Designing a small binder for ScpB

A tyrosine near the end of a helix stands out at this site on ScpB, a chromosome segregation and condensation protein from Roseobacteraceae. The starting binder, 69 residues long, surrounds it with helices and lays a short strand alongside. Nothing was assayed: all structures and binding effects are model predictions.

Target sequence: MAKDRSDPELDRELADLPPELRWREWMRRIEAVLFASAAPVPRDDLARVVGQGVSIDLLVEDLSADLERRAFEIAQVAGGWIFRTLPAYAPAIRAAADVGNQLLDLSEFDVAVLAAIAYHQPITRDGLKDIFGKEISRDLIGRLHARDLIGTVSLST

Starting binder: DDDDDDFVLKPANANKVFKILEDYFGPLGKKFVDLIEEKLKNPSPVKNPNSEEFRKFLESILEDSEEEQ

Folding the sequences together gives this model.
Amino acid sequence: MAKDRSDPELDRELADLPPELRWREWMRRIEAVLFASAAPVPRDDLARVVGQGVSIDLLVEDLSADLERRAFEIAQVAGGWIFRTLPAYAPAIRAAADVGNQLLDLSEFDVAVLAAIAYHQPITRDGLKDIFGKEISRDLIGRLHARDLIGTVSLST
Amino acid sequence: DDDDDDFVLKPANANKVFKILEDYFGPLGKKFVDLIEEKLKNPSPVKNPNSEEFRKFLESILEDSEEEQ
């Protein structure tokens, strides 16, 4: 009896490919996962799409070499790996951004809290309270979330 | 459980956030963005001076906003 599942399991090992093509396909999987993610991708998440025991560090190093001529790079941060644009292009990205409507709806204090999150991230509401000397309202946090400016990293039990 | 959430910038929107800071606070916002970008680029040990430096910049930004009055 064949195992018939609605979602076929990912072939992580790629044993039917020559080693060179297998390595390149694993690199492409990591690239796709990083590209699709809005947050740093942990080592364990990347490990789920490549062969068991394969060095994520070596794959990322080789992928980074492939990106030499691109306007973005792979950075390792707390929580894993992420694509980020090269610093040289930050002024162009900021010049292209249209944030006029965002400024109309945000108060001075809202933007100060946003700045504190940007500097201290990751930070909790208690951490923000320590900085500002008063509790930061859920409405304020909600405004920042609604504008897609901040996100949360949940601790699951 | 919700109280355990950590807030971060959305990485894809970091430059948009920096634009907001620069447009809202002008030259002080640009200095602030530079400070944030340097911290993200070079995560050296952060000590009390960095936290105090951040607080001073935040106070300066809020004082400039009082000029409207």

Below, residues numbered up to 69 are the binder's, and higher numbers are the target's. Each variant is compared with the working design, the best so far.

Is it bad news to put leucine in place of Lys16, proline in place of Lys19, methionine in place of Lys39 and histidine in place of Asn50? Lys16 touches Leu149, Lys19 meets Arg94 and Val99, Lys39 hydrogen-bonds to Tyr119's backbone, and Asn50 grazes Tyr119. Yes, predicted binding suffers badly, and no reliable complex emerges. Proline may disrupt the first helix, though no mutation is isolated.

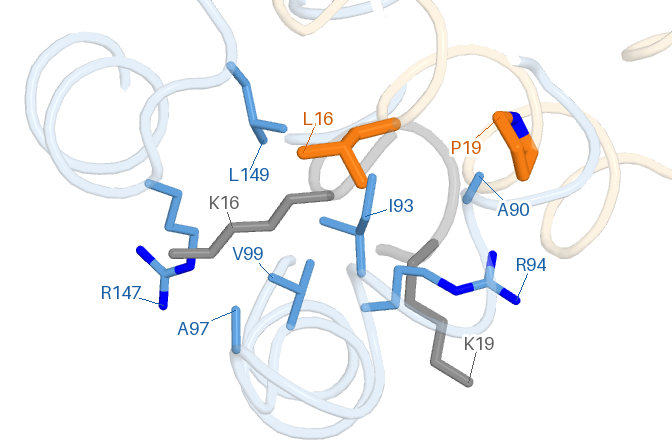
Leucine and proline in place of Lys16 and Lys19 near Arg94, Val99 and Leu149, with old side chains gray, new ones orange and target residues blue. In every panel, a dashed line is a polar contact in that particular model; a bond that most other predictions lack is treated as absent in the text.

How does affinity respond to leucine in place of Asp5, phenylalanine in place of Lys10, lysine in place of Asn15 and glutamate in place of Lys39? Asp5 touches Thr152, Lys10 forms a salt bridge with Asp148, Asn15 brushes Arg94, and Lys39 holds Tyr119. Predicted affinity falls steeply, leaving no trustworthy pose. Losing both lysines' polar interactions could contribute.

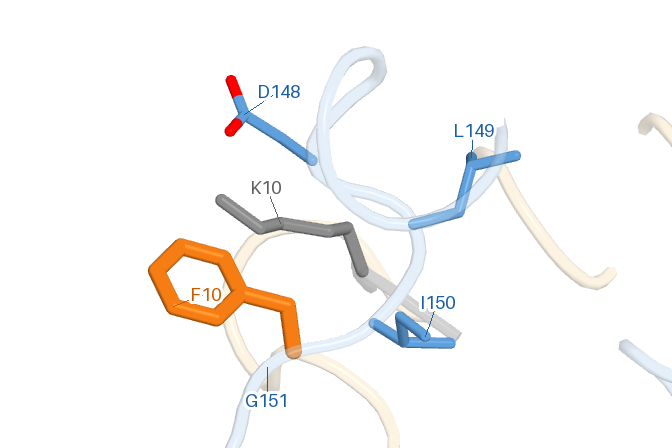
Phenylalanine in place of Lys10, beside Asp148 through Gly151.

Could glycine in place of Asp6 boost binding? This strand residue rests on Pro122 and pairs with Val153's backbone. No, binding is expected to stay level. The Pro122 contact goes but the backbone hydrogen bond remains, suggesting the side chain is dispensable.

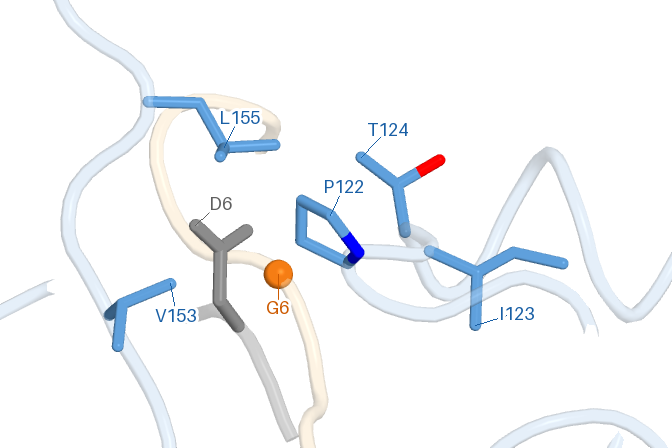
Glycine in place of Asp6, near Pro122 and Val153.

Could isoleucine in place of Leu21, which meets Ala115 from the first helix, cost some grip? No, the modelled grip stays about the same. Isoleucine also reaches Ala115, and either hydrophobic shape seems to fit.

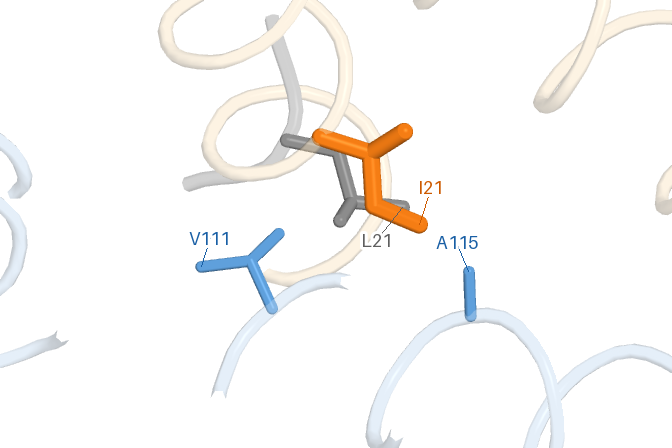
Isoleucine in place of Leu21, near Val111 and Ala115.

Should we worry about glutamine in place of Leu9? This strand leucine lies against Ala118 and Gln121, hydrogen-bonding to the latter through its backbone. Yes, binding is predicted to worsen. Glutamine keeps that bond and the Ala118 contact but stops nestling against Gln121. A polar amide probably suits this sheltered spot poorly.

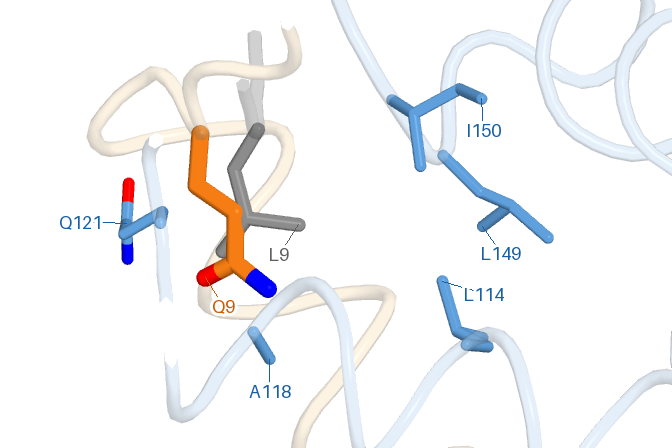
Glutamine in place of Leu9, near Ala118 and Gln121.

Is it bad news to put isoleucine in place of Lys16, aspartate in place of Glu22, leucine in place of Lys39 and lysine in place of Leu62? Lys16 touches Leu149, Glu22 has no lasting partner, Lys39 bonds to Tyr119, and Leu62 skims Ala112. Yes, computed binding suffers. Ile16 turns toward Ala90 and Ile93, Leu39 touches Tyr119 without a hydrogen bond, and Asn13 loses a bond to Asp148. Those lost bonds may matter.

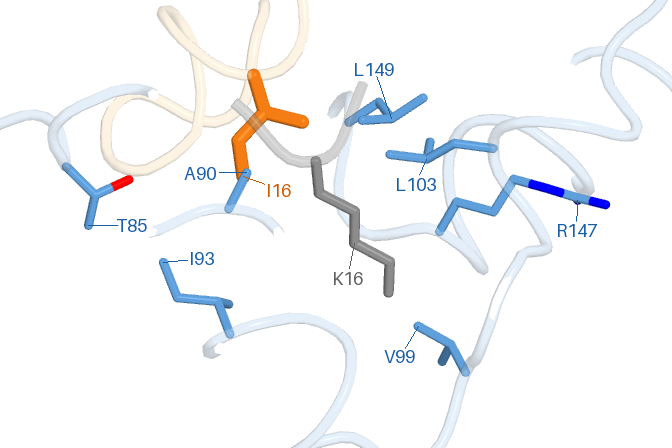
Isoleucine in place of Lys16, among Ala90, Ile93 and Leu149.

How does affinity respond to asparagine in place of Asp5, tyrosine in place of Pro11, methionine in place of Ile20 and isoleucine in place of Leu58? Asp5 touches Thr152, the loop residue Pro11 hardly meets the target, and the helical Ile20 and Leu58 cover Leu149 and Phe132, respectively. Predicted affinity drops sharply. With no dependable pose, the cause stays unclear.

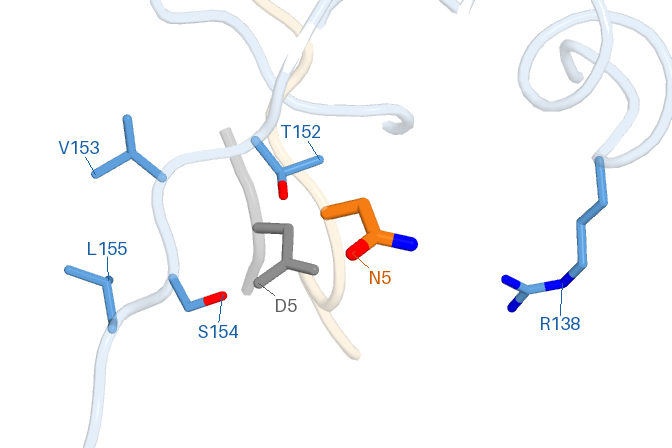
Asparagine in place of Asp5 near Arg138 and Thr152, with the variant laid onto the earlier pose.

Could phenylalanine in place of Tyr24 boost binding? From the first helix, the tyrosine contacts Leu103, Glu108 and Val111 and hydrogen-bonds to Glu108's backbone. No, predicted binding stays level. Phenylalanine loses the bond but adds Leu106 and Ser107, so the ring appears to matter more than its hydroxyl.

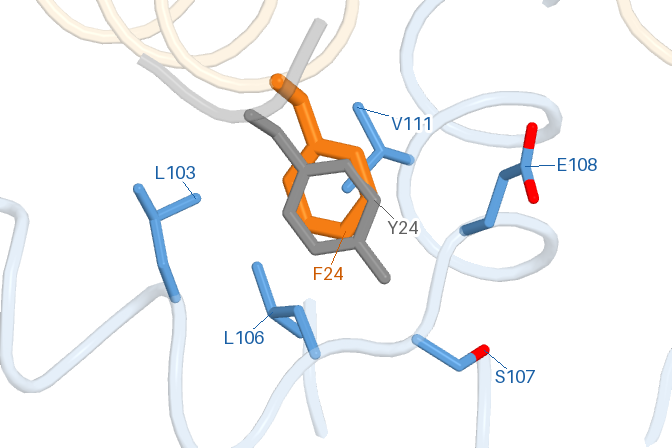
Phenylalanine in place of Tyr24, near Leu103, Glu108 and Val111.

Could glycine in place of Asp6, leucine in place of Phe7, isoleucine in place of Leu21 and lysine in place of Glu68 cost some grip? Asp6 touches Pro122, Leu21 touches Ala115, Glu68 is free, and the strand's Phe7 sits among Ile117, Arg125, Leu128 and Ile141. No, the modelled grip tightens, and this becomes the working design. Leu7 nestles against Ile117, Ile123 and Ile141 with its backbone pairing intact, while Lys68 finds no steady partner. Gly6 and Ile21 were each neutral alone, so a better fit for leucine is plausible but unproven.

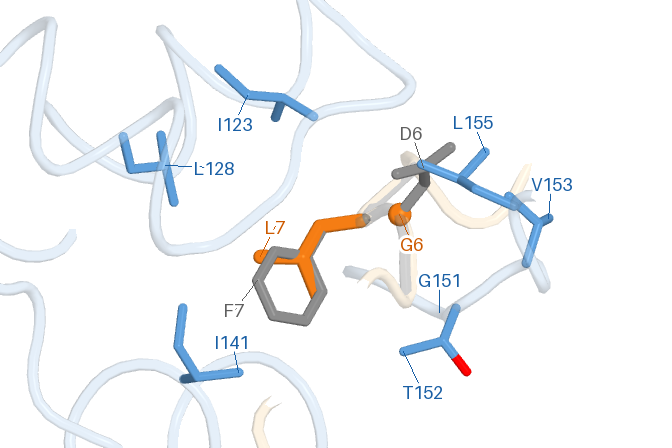
Leucine in place of Phe7 and glycine in place of Asp6, near Ile123, Ile141 and Val153.

Should we worry about methionine in place of Leu62, which now lies against Phe109 and Phe132 from the third helix? No, predicted binding hardly moves. Methionine keeps neither contact steadily, suggesting they contribute little here.

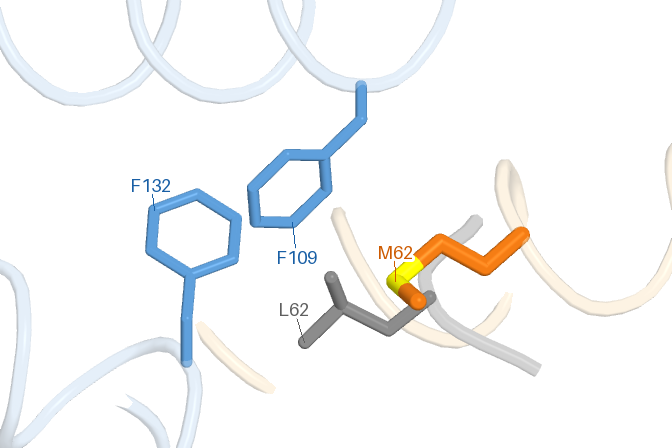
Methionine in place of Leu62, near Phe109 and Phe132.

Is it bad news to put asparagine in place of Asp1, methionine in place of Leu7, arginine in place of Ile21 and tryptophan in place of Tyr24? Asp1 grazes Arg138, Leu7 fills the isoleucine pocket, Ile21 meets Ala115, and Tyr24 spreads across Leu106 and Val111. Yes, predicted binding suffers severely, with no credible pose. Burying arginine against Ala115 is one possible cause.

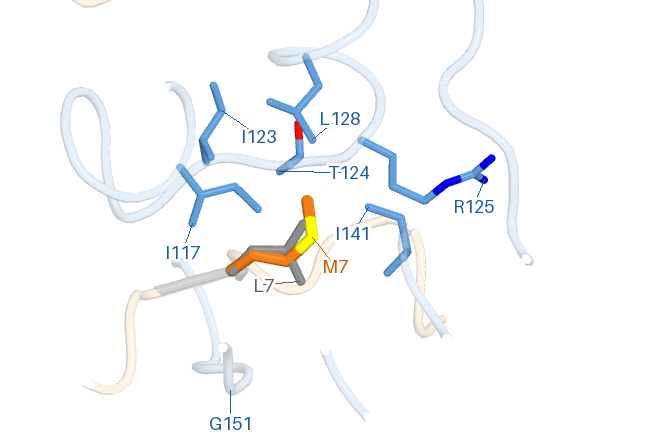
Methionine in place of Leu7, near Ile117, Ile123 and Ile141.

How does affinity respond to lysine in place of Asn13, lysine in place of Asp23, glutamate in place of Lys31 and phenylalanine in place of Leu35? The loop's Asn13 hydrogen-bonds to Asp148's side chain and backbone, Asp23 touches Leu103, Lys31 is free, and Leu35 brushes Tyr119. Computed affinity decreases. Lys13 forms a salt bridge with Asp148, Lys23 loses contact, and Phe35 leans on Tyr119 while Lys39 stops doing so. The new interactions may not repay those they displace.

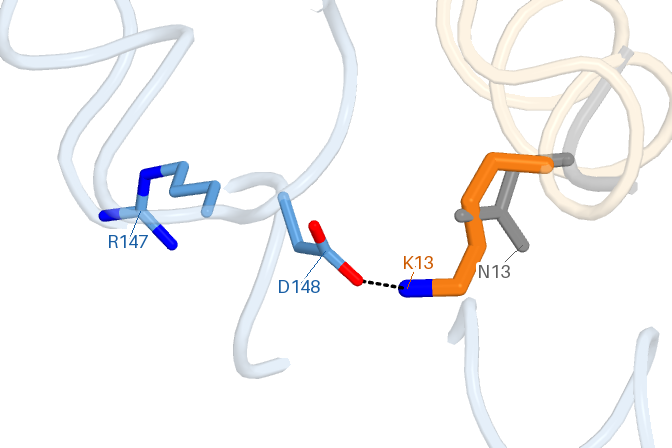
Lysine in place of Asn13, beside Arg147 and Asp148.

Could phenylalanine in place of Leu9, against Ala118 and Gln121, boost binding? No, predicted binding is greatly reduced. Both contacts and the backbone bond persist, so they do not explain the loss. The ring may be too bulky, and with the glutamine result, this suggests a need for both modest size and hydrophobicity.

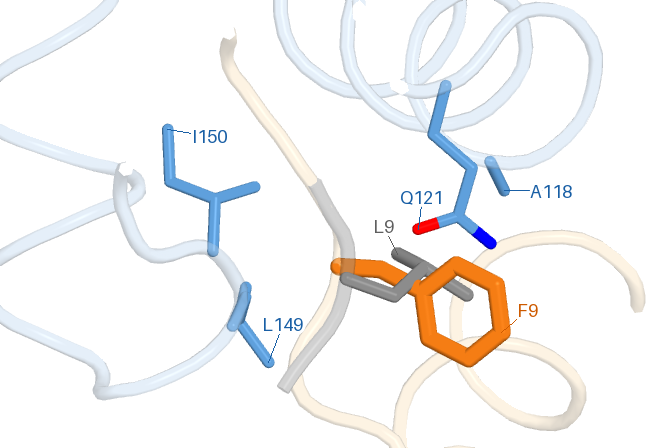
Phenylalanine in place of Leu9 near Ala118 and Gln121, with the old binder laid onto the new pose.

Could isoleucine in place of Ser65 cost some grip? This third-helix serine has no steady partner in the working design. No, the predicted grip tightens, and the mutation is kept. Isoleucine reaches Glu108 and Phe109, probably covering nonpolar surface that serine left open.

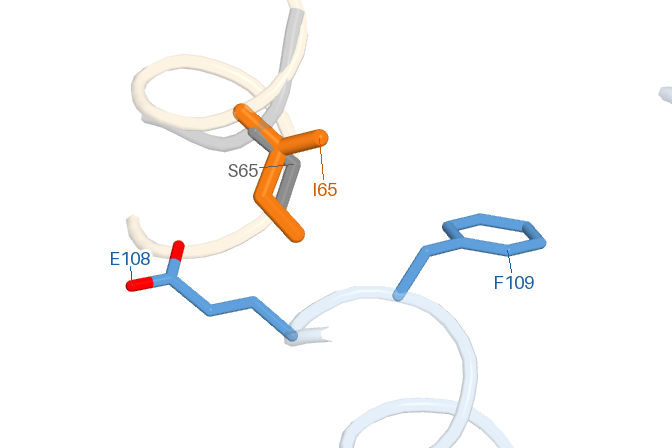
Isoleucine in place of Ser65 near Glu108 and Phe109, with the old binder laid onto the new pose.

Should we worry about leucine in place of Asp23, leucine in place of Phe32, valine in place of Phe57 and methionine in place of Leu62? Asp23 now touches Val99, neither phenylalanine steadily meets the target, and Leu62 contacts Phe109 and Phe132. No, binding is predicted to improve, and all four join the working design. The pose shifts: Leu23 skims Ile93 and its neighbors, Leu32 grazes Ala115, and Met62 keeps both aromatic partners, while Ile65 leaves Phe109. Repacking within the binder may help, but the contacts single out no cause.

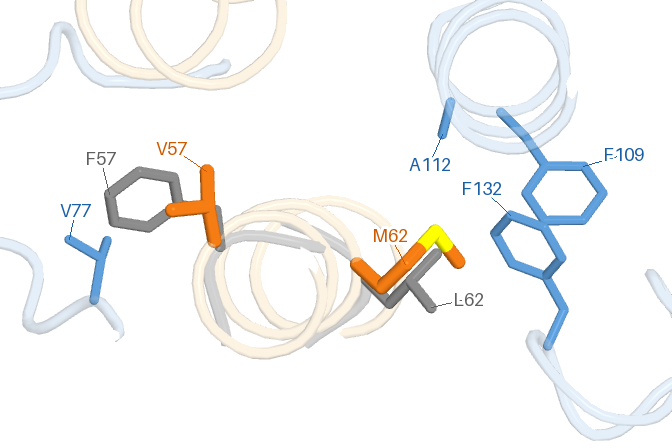
Methionine in place of Leu62 and valine in place of Phe57 near Phe109 and Phe132, with the old binder laid onto the new pose.

Is methionine in place of Leu23, which only brushes Ile93, Arg94, Ala97 and Val99, bad news? No, the prediction is neutral. Methionine settles against Ile93 and Arg94, but extra contact at this edge seems to earn little.

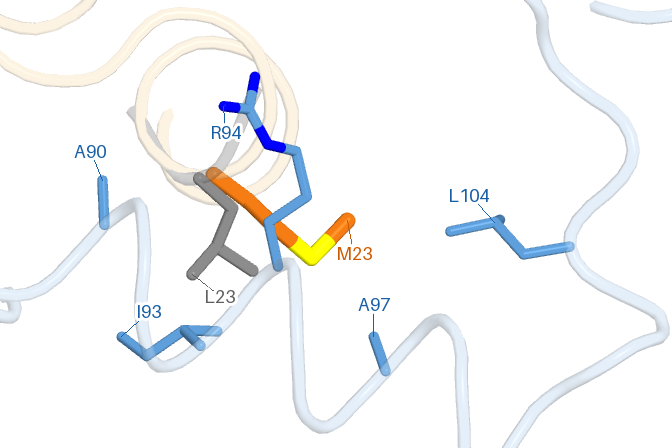
Methionine in place of Leu23 near Ile93 and Arg94, with the old binder laid onto the new pose.

How does affinity respond to arginine in place of Lys16, which rests on Leu149? Predicted affinity shows no discernible change. Arginine merely grazes Val99 and Leu103, while Asp2 and Asp3 gain salt bridges to Arg138 and Arg125. Gains and losses may balance.

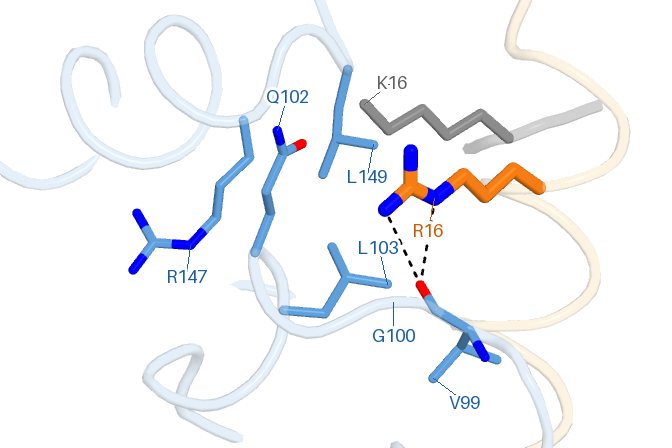
Arginine in place of Lys16, near Val99, Leu103 and Leu149.

Could tyrosine in place of Leu9, asparagine in place of Phe25, glutamine in place of Lys39 and isoleucine in place of Glu53 boost binding? Leu9 meets Ala118 and Gln121, Phe25 covers Glu108, Val111 and Ala112, Lys39 bonds to Tyr119, and Glu53 is free. No, predicted binding falls heavily. The strand slips, with Tyr9 taking over Leu7's pairing with Ile123. Asn25 scarcely touches the target, and Gln39 lacks the hydrogen bond. The slip fits a size limit at position 9, though blame may be shared.

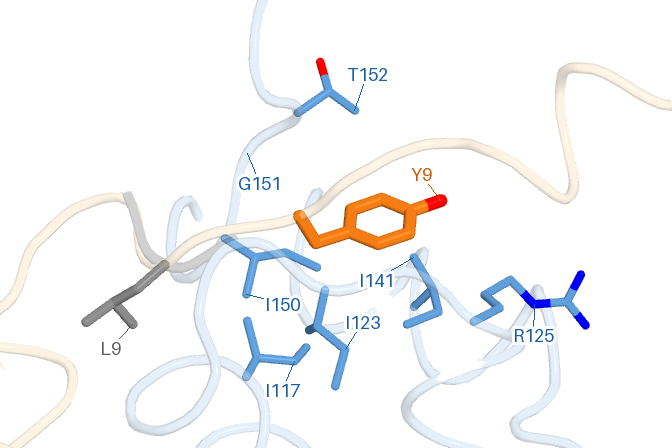
Tyrosine in place of Leu9 near Ile123, Arg125 and Ile141, with the old binder laid onto the new pose.

The best design carries Gly6, Leu7, Ile21, Leu23, Leu32, Val57, Met62, Ile65 and Lys68. It is predicted to bind far better than the start, with a confidently modelled interface in which Lys68 now forms a salt bridge with Glu108.

Final binder: DDDDDGLVLKPANANKVFKIIELYFGPLGKKLVDLIEEKLKNPSPVKNPNSEEFRKVLESIMEDIEEKQ

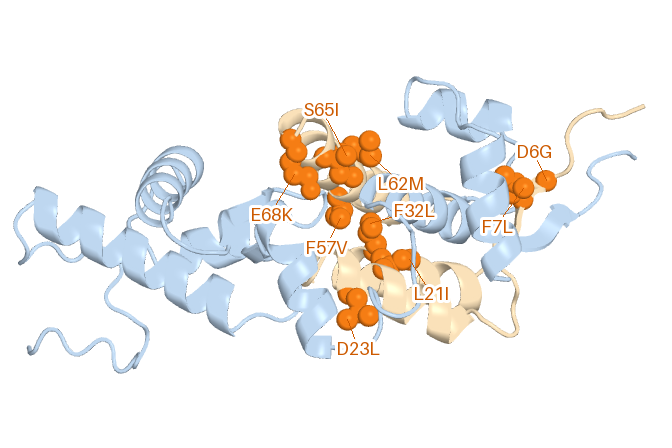
The final complex, with the target pale blue, the binder pale orange and side chains that differ from the start as orange spheres.

The predictions favor a binder strand whose backbone pairs with the target's Ile123, Gly151 and Val153, with leucine at position 7 in the isoleucine pocket and leucine at 9 against Ala118. Around it, the preferred design keeps Lys10 and Asn13 at Asp148 and Lys39 at Tyr119, although these were never mutated alone. On the helices, the predictions favor an aliphatic side chain at 21, aromatic rings at 24 and 25, and isoleucine at 65, while positions 6, 16, 23 and 62 tolerate some change. They argue most clearly against a polar or aromatic residue at 9, and more tentatively against proline within the first helix, charge at 21 or loss of the ring at 25.